Researcher: The target is HsaB, the reductase subunit of a flavin-dependent monooxygenase from Streptosporangiales: MADGGTAATASDAPGRGDRTEASVTAIDQARFRAILGRFATGVVAITGVDPATDRPTGLAANAFTSVSLDPPLVAFCVAHTSSTWPKLRAAPTVCVNILSDRQEHVCRQLAARGADKFDGLTWDGAPGGSPVIDGAIAWIECAVEQEHVAGDHVIVVARVLELDRHHDGTPLIFYRGGYGGFAG

The starting design is a 92-residue minibinder: DIDEEVLKKVLKKLGYILTFYFFKDDEYKGEQTAKIDLSKISKVRVERWKDSGLLNLIVFLYKDKGNTYGVYIYWDRDGNINEIAMIEYPKQ

Co-folded model of the target and the binder:
């Protein structure tokens, strides 16, 4: 969400053992976010039922993509420090909810610290039980297959089990650190 | 029950000591180590990799000093513990 879900690509390439001891110029994080924010994305809510409590939870992400048609795979990025990912990682399935332009509040609520993530949210279970948030424009129920450490994030590759359209609407857009809609 | 028996064997092999990534109030609090008291464990669930039958995940609740924790133990496909997370849940 705030970080855009993208890992830094430089910082530690040459170690102290370089023959010249030259330092590597680090990419400024604010500049990194500013430039990457020029790439508009949709916003997803990745939801699941925490097996420890049987309660729904979720996280918002904009680093989401299709990966493969056969087998059908998608990917998203989660921060190493996410308190929610351990719960979702333990769920038998997760659901990627493609949020509508009327659902900025869902994104903010899932990002809020210390809150009941699903307070006031209505949802139905996908076939595997993961939450489909009311008002989302589409949903994709997945099983996590692989996790790849990538700097301060993990790239999660998940197999699509079921998917469908949901409510009519236009997508929530993340652009230059702000939320907007699609005019079309 | 059978899931509790599996967890007991795992904990015995670990000397009843877990090292885990700890979370509270949706904030990562760092790596911690604790000795696990079997009498404080409940709601054990065990999952296994479908293809190999090896352990994939154990999840349980742990109650200590008035706090409730979710404990998540993840295995890799080679039968090794990959990661352990402990999350303190809000008091009800």
């Amino acid at each position: 969400m705030a970080d855009g879900g993208t890992a830094a690509t430089a910082s530690d390439a040459p170690g102290r053992g370089d023959r010249t001891e030259a330092s590597v110029t680090a990419i400024d994080q604010a500049r990194f976010r500013a430039i990457l924010g020029r790439f508009a994305t949709g916003v997803v809510a990745i939801t699941g039922v925490d097996p420890a409590t049987d309660r729904p939870t979720g996280l918002a992400a904009n680093a989401f993509t299709s990966v493969s048609l056969d087998p059908p795979l998608v990917a998203f990025c989660v921060a190493h420090t996410s308190s929610t990912w351990p719960k979702l990682r333990a769920a038998p399935t997760v659901c990627v909810n493609i949020l509508s332009d009327r659902q900025e509040h869902v994104c903010r609520q899932l990002a809020a610290r210390g809150a009941d993530k699903f307070d006031g949210l209505t949802w139905d279970g996908a076939p595997g039980g993961s939450p489909v948030i009311d008002g989302a424009i589409a949903w994709i129920e997945c099983a996590v297959e692989q996790e790849h450490v990538a700097g301060d994030h993990v790239i999660v590759v998940a197999r699509v089990l079921e998917l469908d359209r949901h409510h009519d609407g236009t997508p929530l857009i993340f652009y230059r650190g702000g939320y907007g809609g699609f005019a079309g | 029950d059978i899931d509790e028996e599996v967890l007991k064997k795992v904990l015995k092999k670990l000397g009843y000591i877990l090292t885990f990534y700890f979370f509270k109030d949706d904030e990562y609090k760092g790596e911690q180590t604790a000795k696990i008291d079997l009498s404080k464990i409940s709601k054990v669930r065990v999952e296994r990799w479908k293809d190999s039958g090896l352990l994939n995940l154990i999840v349980f609740l742990y109650k200590d000093k008035g706090n409730t924790y979710g404990v998540y133990i993840y295995w890799d496909r080679d039968g090794n513990i990959n990661e352990i997370a402990m999350i303190e849940y809000p008091k009800q």

How does it sit?

Modeller: All structures and outcomes here are computed, not measured by experiment. The binder lays its strands across the target helix carrying Pro86, Lys87, Arg89 and Ala90. On one flank, binder Tyr72 and Tyr89 hydrogen-bond to target Asp50. On another, binder Asp26 and Glu27 pair with target Lys117 and Arg113. This design is our first reference, meaning the best so far.

Researcher: How does the first trial, D25S with E27W, stack up against it?

Modeller: Far behind in predicted binding. Binder Asp25 only grazes target Arg113, whereas Glu27 forms a salt bridge that tryptophan cannot. That loss may matter, but the variant cannot be placed reliably, and neither substitution is tested alone.

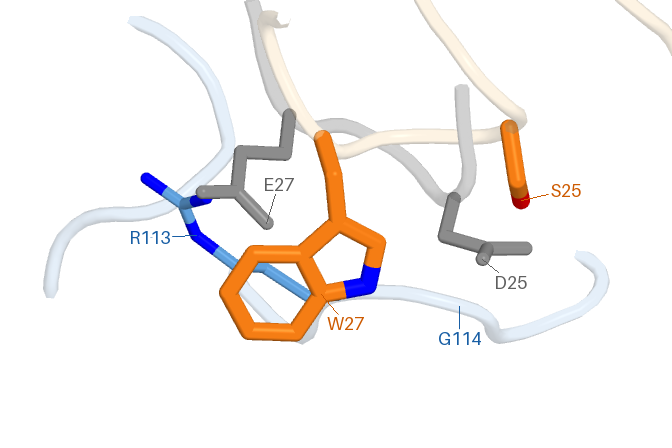
D25S and E27W near target Arg113 and Gly114, with old side chains gray, new ones orange and target residues blue. The close-ups each come from a single predicted structure, whose polar contacts are dashed; the description keeps to bonds found in a majority of the models.

Researcher: How would you describe the impact of Y89K on binding?

Modeller: Strongly negative, the prediction says, with no dependable placement. The tyrosine bonds to target Asp50 and rests against Thr53 and Lys87. Lysine may bring an unwelcome positive charge beside Lys87.

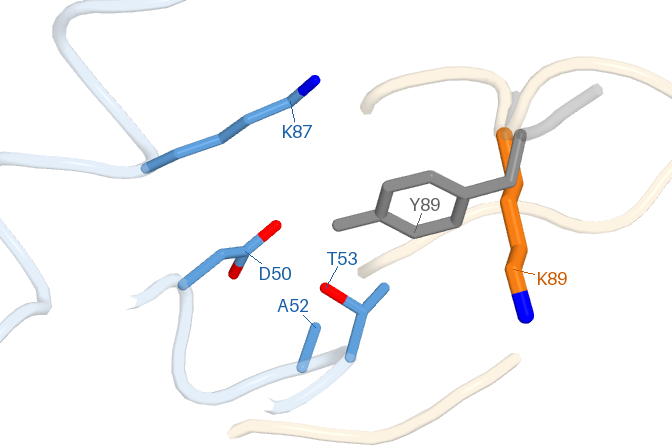
Y89K beside target Asp50, Thr53 and Lys87.

Researcher: Would L57N compromise the binder's hold?

Modeller: Unlikely; the predicted hold tightens greatly, and this becomes the reference. Asparagine keeps leucine's contact with target Ala90 and adds a hydrogen bond to its backbone. Satisfying that polar group plausibly outweighs binder Arg45 no longer leaning on target Pro51.

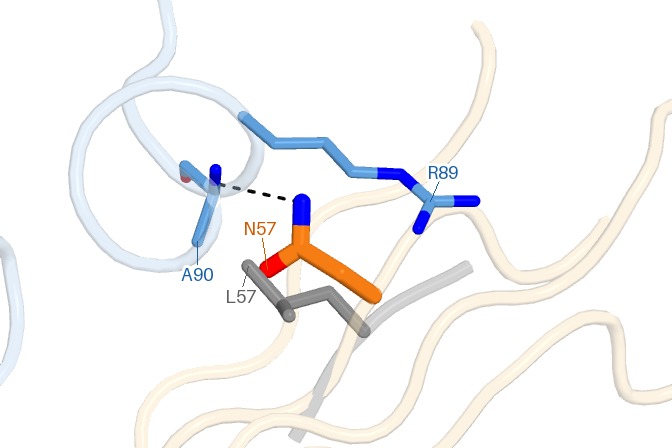
L57N beside target Arg89 and Ala90.

Researcher: Will A85V let the binder engage more strongly?

Modeller: No, about as strongly in the model, so alanine stays. Either side chain touches target Pro86. Valine gains no new partner, and some contacts elsewhere lapse, including binder Arg45's salt bridge to target Asp54.

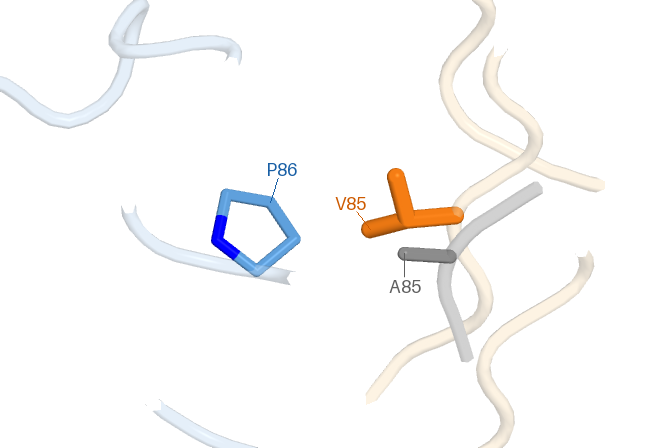
A85V beside target Pro86.

Researcher: Is D26S with N82T favourable or unfavourable?

Modeller: Highly unfavourable as computed, leaving no trustworthy bound arrangement. Binder Asp26 ties together target Ser83, Lys117 and the Gly114 backbone, while binder Asn82 bonds to target Arg89. Serine lacks aspartate's charge and reach, though either substitution could contribute.

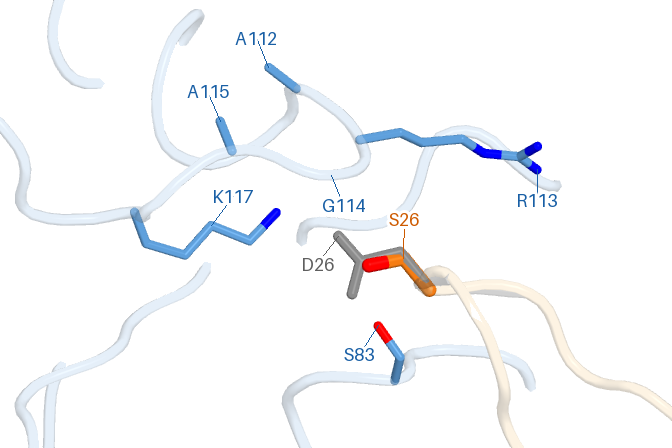
D26S laid onto the earlier design's pose, near target Ser83, Gly114 and Lys117.

Researcher: Is Y74L a gain, a loss or neutral?

Modeller: A predicted gain, and it is carried forward. Leucine still lies against target Pro86 and Arg89, giving up tyrosine's Ala90 contact and bond to the Pro86 backbone. Target Arg89 trades binder Asn82 and Glu83 for Trp49 and Asn56, and binder Lys43 bonds to target Ala52's backbone. The smaller side chain may let the surfaces settle better.

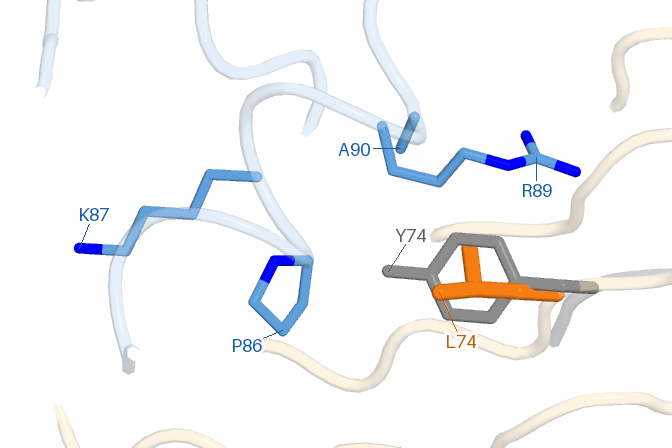
Y74L beside target Pro86, Arg89 and Ala90.

Researcher: How does R45Y with W75D compare with that reference?

Modeller: It is predicted to fall far behind. Binder Tyr45 touches target Pro51 but forfeits the salt bridge to Asp54. Binder position 75 still bonds to target Arg89 through its own backbone, although removing tryptophan might unsettle the fold. The two effects cannot be separated.

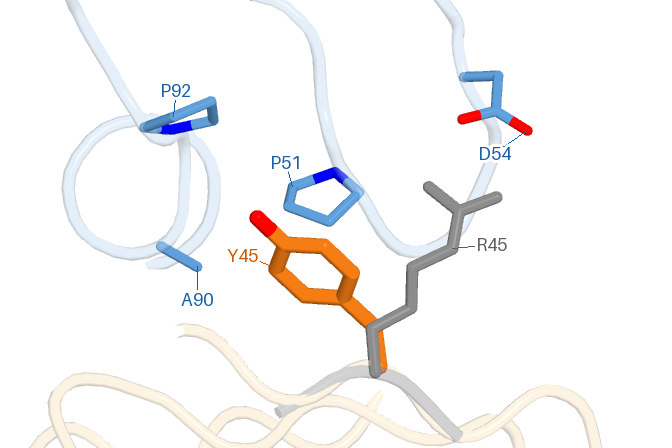
R45Y near target Pro51 and Asp54.

Researcher: What impact do N57Y and E83F have together?

Modeller: A large negative one is expected. Binder Tyr57 retains the bond to target Ala90's backbone, and Phe83 makes fuller contact with target Pro86. However, binder Lys43 loses target Ala52 and Asp54, and binder Tyr72 loses target Ala90. Perhaps the added bulk displaces its neighbours.

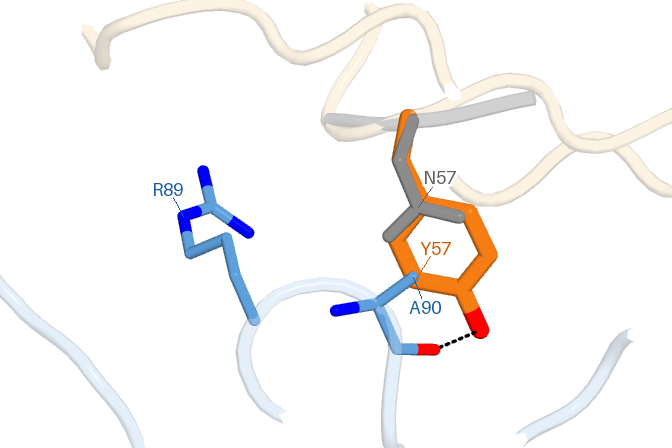
N57Y beside target Arg89 and Ala90.

Researcher: Would Y21K with E47R loosen the hold?

Modeller: Unlikely; the modelled hold tightens, and both join the reference. Binder Lys21 bonds to target His80's backbone, where tyrosine had no lasting partner. Binder Arg47 rests on target Pro92, which glutamate only brushed, and bonds to the Ala90 and Ala91 backbones. Together these long donors apparently outweigh the like charge of nearby target Arg89 and the loss of binder Lys43's contacts.

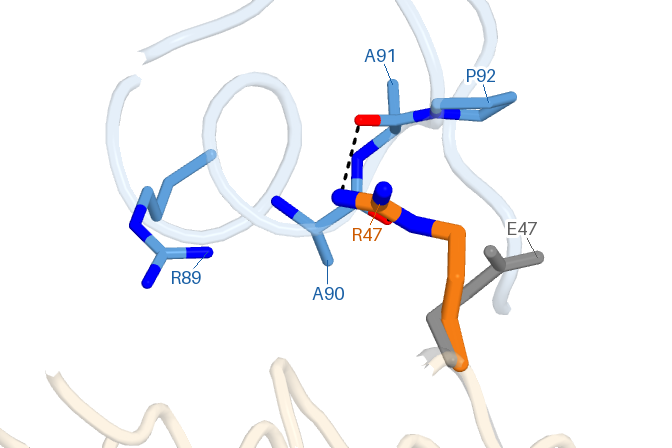
E47R beside target Arg89, Ala90, Ala91 and Pro92.

Researcher: Does I87V strengthen the engagement?

Modeller: No, predicted binding is about the same, so isoleucine stays. Both side chains meet target Lys87, suggesting the extra carbon adds little.

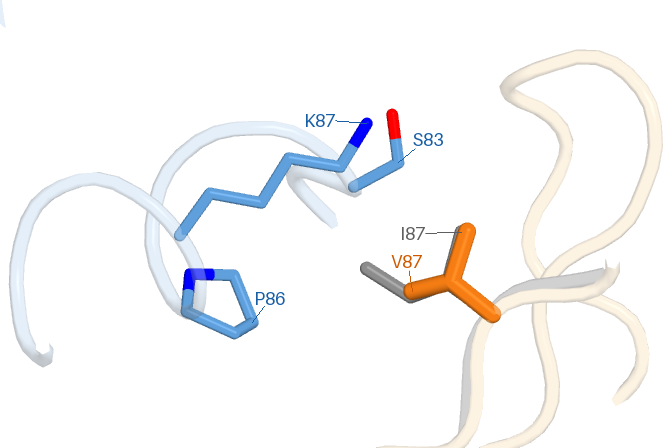
I87V near target Pro86 and Lys87.

Researcher: Is W49Y favourable or unfavourable?

Modeller: Neither; it looks neutral in the model and is not kept. Tryptophan lies against target Arg89, while tyrosine hydrogen-bonds to it, apparently an even trade.

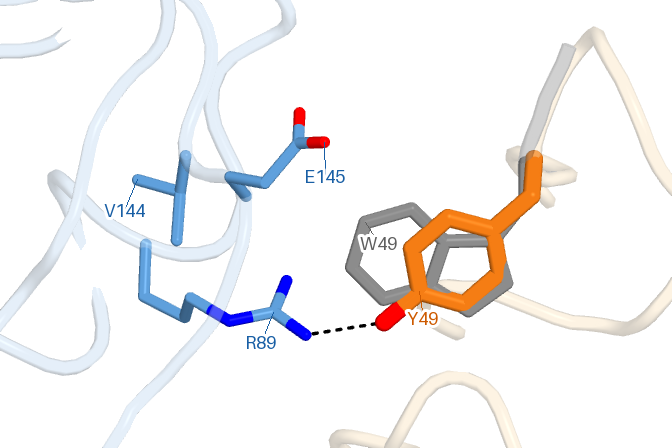
W49Y near target Arg89, Val144 and Glu145.

Researcher: How would you label N56W with V59P: gain, loss or neutral?

Modeller: A large predicted loss. Binder position 56 loses its bond to target Arg89, and position 59 keeps target Pro51 but swaps Ala52 for Ala90. Binder Arg47's bonds to the target backbone also disappear. Proline lacks a backbone NH and may distort the strand, but its share is unresolved.

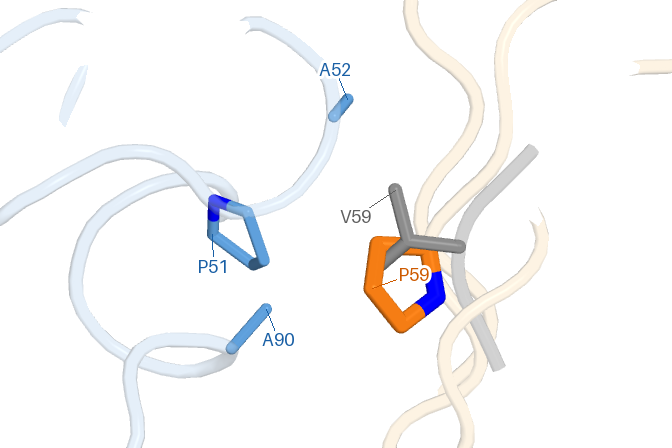
V59P beside target Pro51, Ala52 and Ala90.

Researcher: Where does A85Q stand against the reference?

Modeller: Far behind, by prediction. Both residues touch target Pro86, so the contacts don't explain it. Since valine was tolerated earlier, glutamine may be too long or polar.

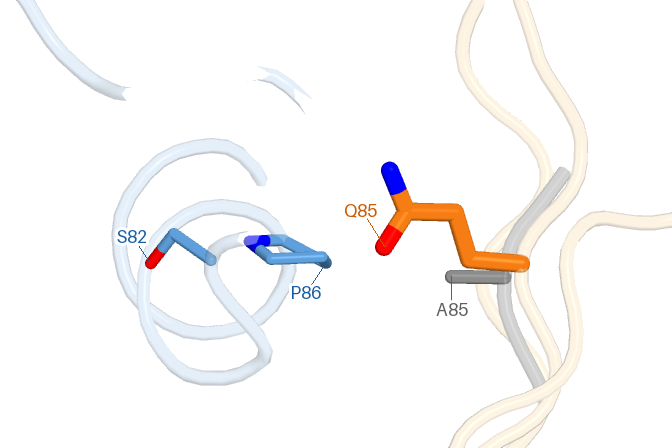
A85Q near target Ser82 and Pro86.

Researcher: What is the effect of R45A with Y72T?

Modeller: Sharply negative, as modelled. Binder Ala45 gives up the links to target Pro51 and Asp54. Binder Tyr72 bonds to target Asp50 and spans Ala52, Pro86, Lys87 and Ala90, whereas threonine scarcely reaches the helix. Both removals plausibly cost something.

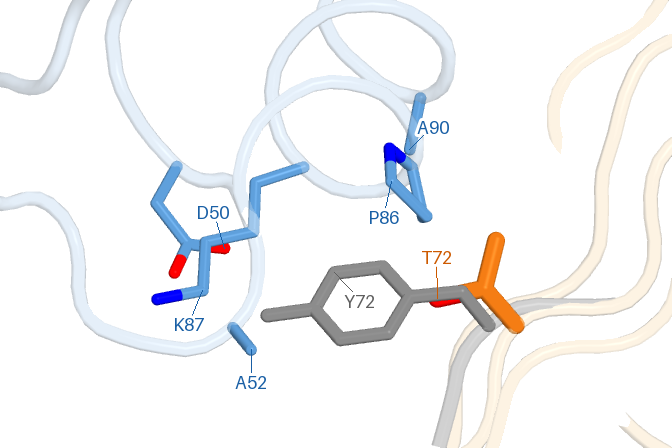
Y72T among target Asp50, Ala52, Pro86, Lys87 and Ala90.

Researcher: Would Y89I compromise the hold?

Modeller: Unlikely; the predicted hold stays about the same, and tyrosine remains. In this reference, binder Tyr89 simply rests on target Thr53, without the initial Asp50 bond, and isoleucine does likewise. The ring seems dispensable here.

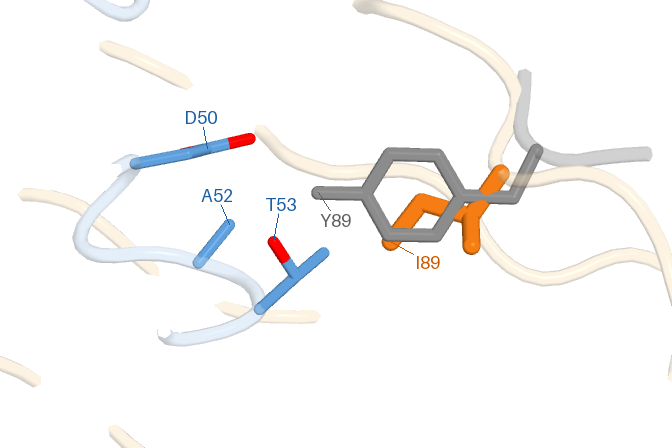
Y89I near target Asp50, Ala52 and Thr53.

Researcher: Will D26H with V59L make the binder engage more strongly?

Modeller: No, less strongly in the prediction. Histidine reaches target Gly114 and Ala115 but drops aspartate's Ser83 bond and Lys117 salt bridge. Leucine keeps target Pro51 and Ala52 and adds Ala90. The lost acidic network is a plausible cause, though not isolated.

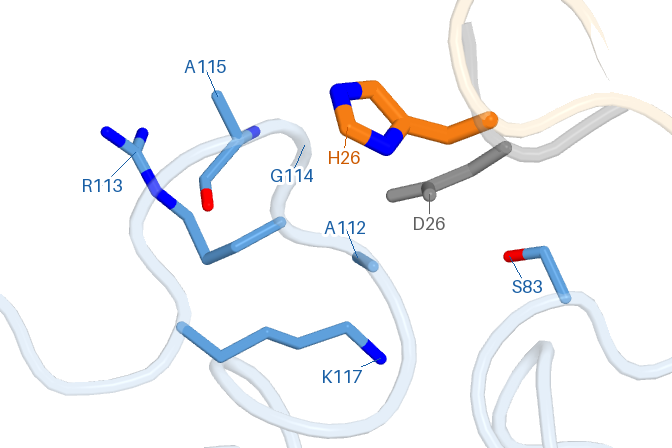
D26H near target Ser83, Gly114, Ala115 and Lys117.

Researcher: Is V59D with I87E favourable or unfavourable?

Modeller: Very unfavourable as computed, with no convincing docked position. Binder Val59 covers target Pro51 and Ala52, and binder Ile87 lies along target Lys87. Burying acids at these greasy contacts is probably costly, even with a lysine nearby.

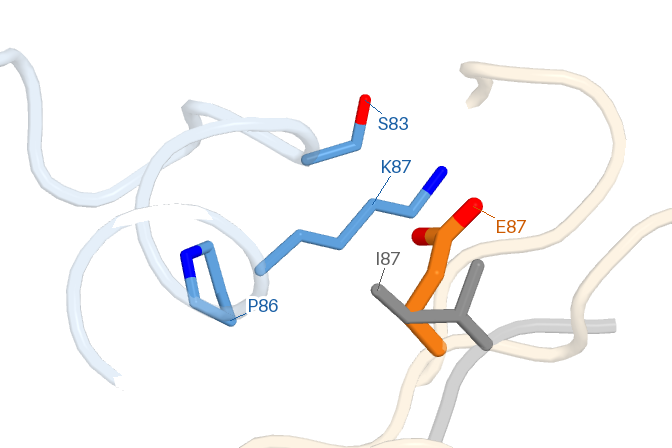
I87E near target Ser83, Pro86 and Lys87.

Researcher: Is Y28M a gain, a loss or neutral?

Modeller: Neutral, by prediction, so the reference stands. Methionine touches target Thr81 as tyrosine does, suggesting that contact needs no aromatic ring.

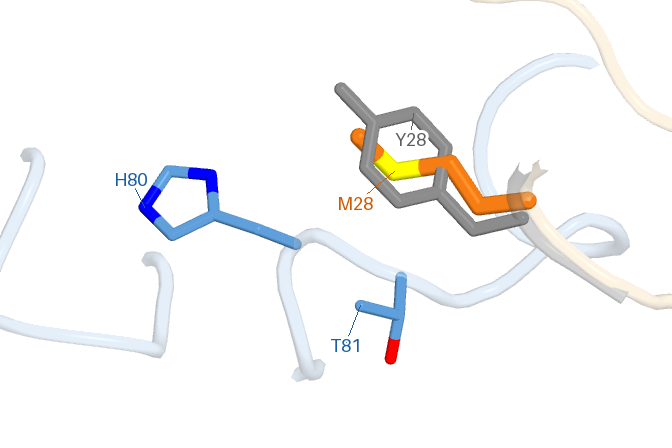
Y28M beside target His80 and Thr81.

Researcher: Which design is best overall?

Modeller: The one carrying L57N, Y74L, Y21K and E47R. Its interface is confidently modelled, and its predicted binding is far better than the start's: DIDEEVLKKVLKKLGYILTFKFFKDDEYKGEQTAKIDLSKISKVRVRRWKDSGLLNNIVFLYKDKGNTYGVYILWDRDGNINEIAMIEYPKQ

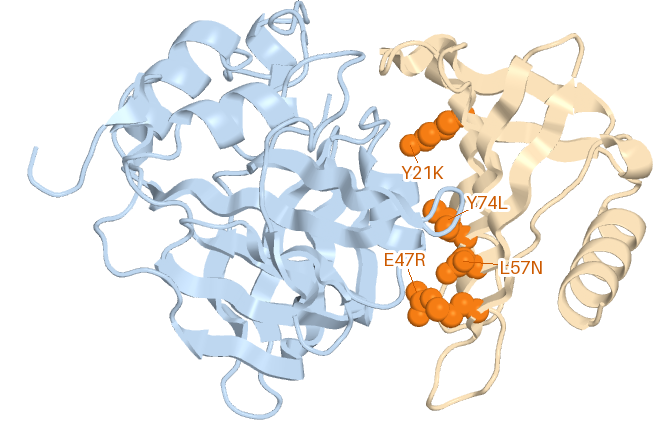
The final complex, with the target pale blue, the binder pale orange and side chains that differ from the start as orange spheres.

Researcher: What does this target want from a binder?

Modeller: The predictions favour compact nonpolar side chains against the target's helix and Pro51 loop, at binder Val59, Leu74, Ala85 and Ile87, with Tyr72 bridging the two. Around them, they favour hydrogen bonds to the target backbone, most clearly from binder Asn57, and from Lys21 and Arg47 as a pair. They also favour keeping the charge pairs of binder Asp26, Glu27 and Arg45 with target Lys117, Arg113 and Asp54, though each was changed only alongside another substitution.

Binder positions 28, 49 and 89 tolerate the uncharged alternatives tried, and 85 and 87 accept valine. The predictions argue directly against glutamine at 85 and lysine at 89. On the weaker evidence of paired substitutions, they also disfavour acids at 59 and 87, proline at 59, and bulky rings at 57 and 83.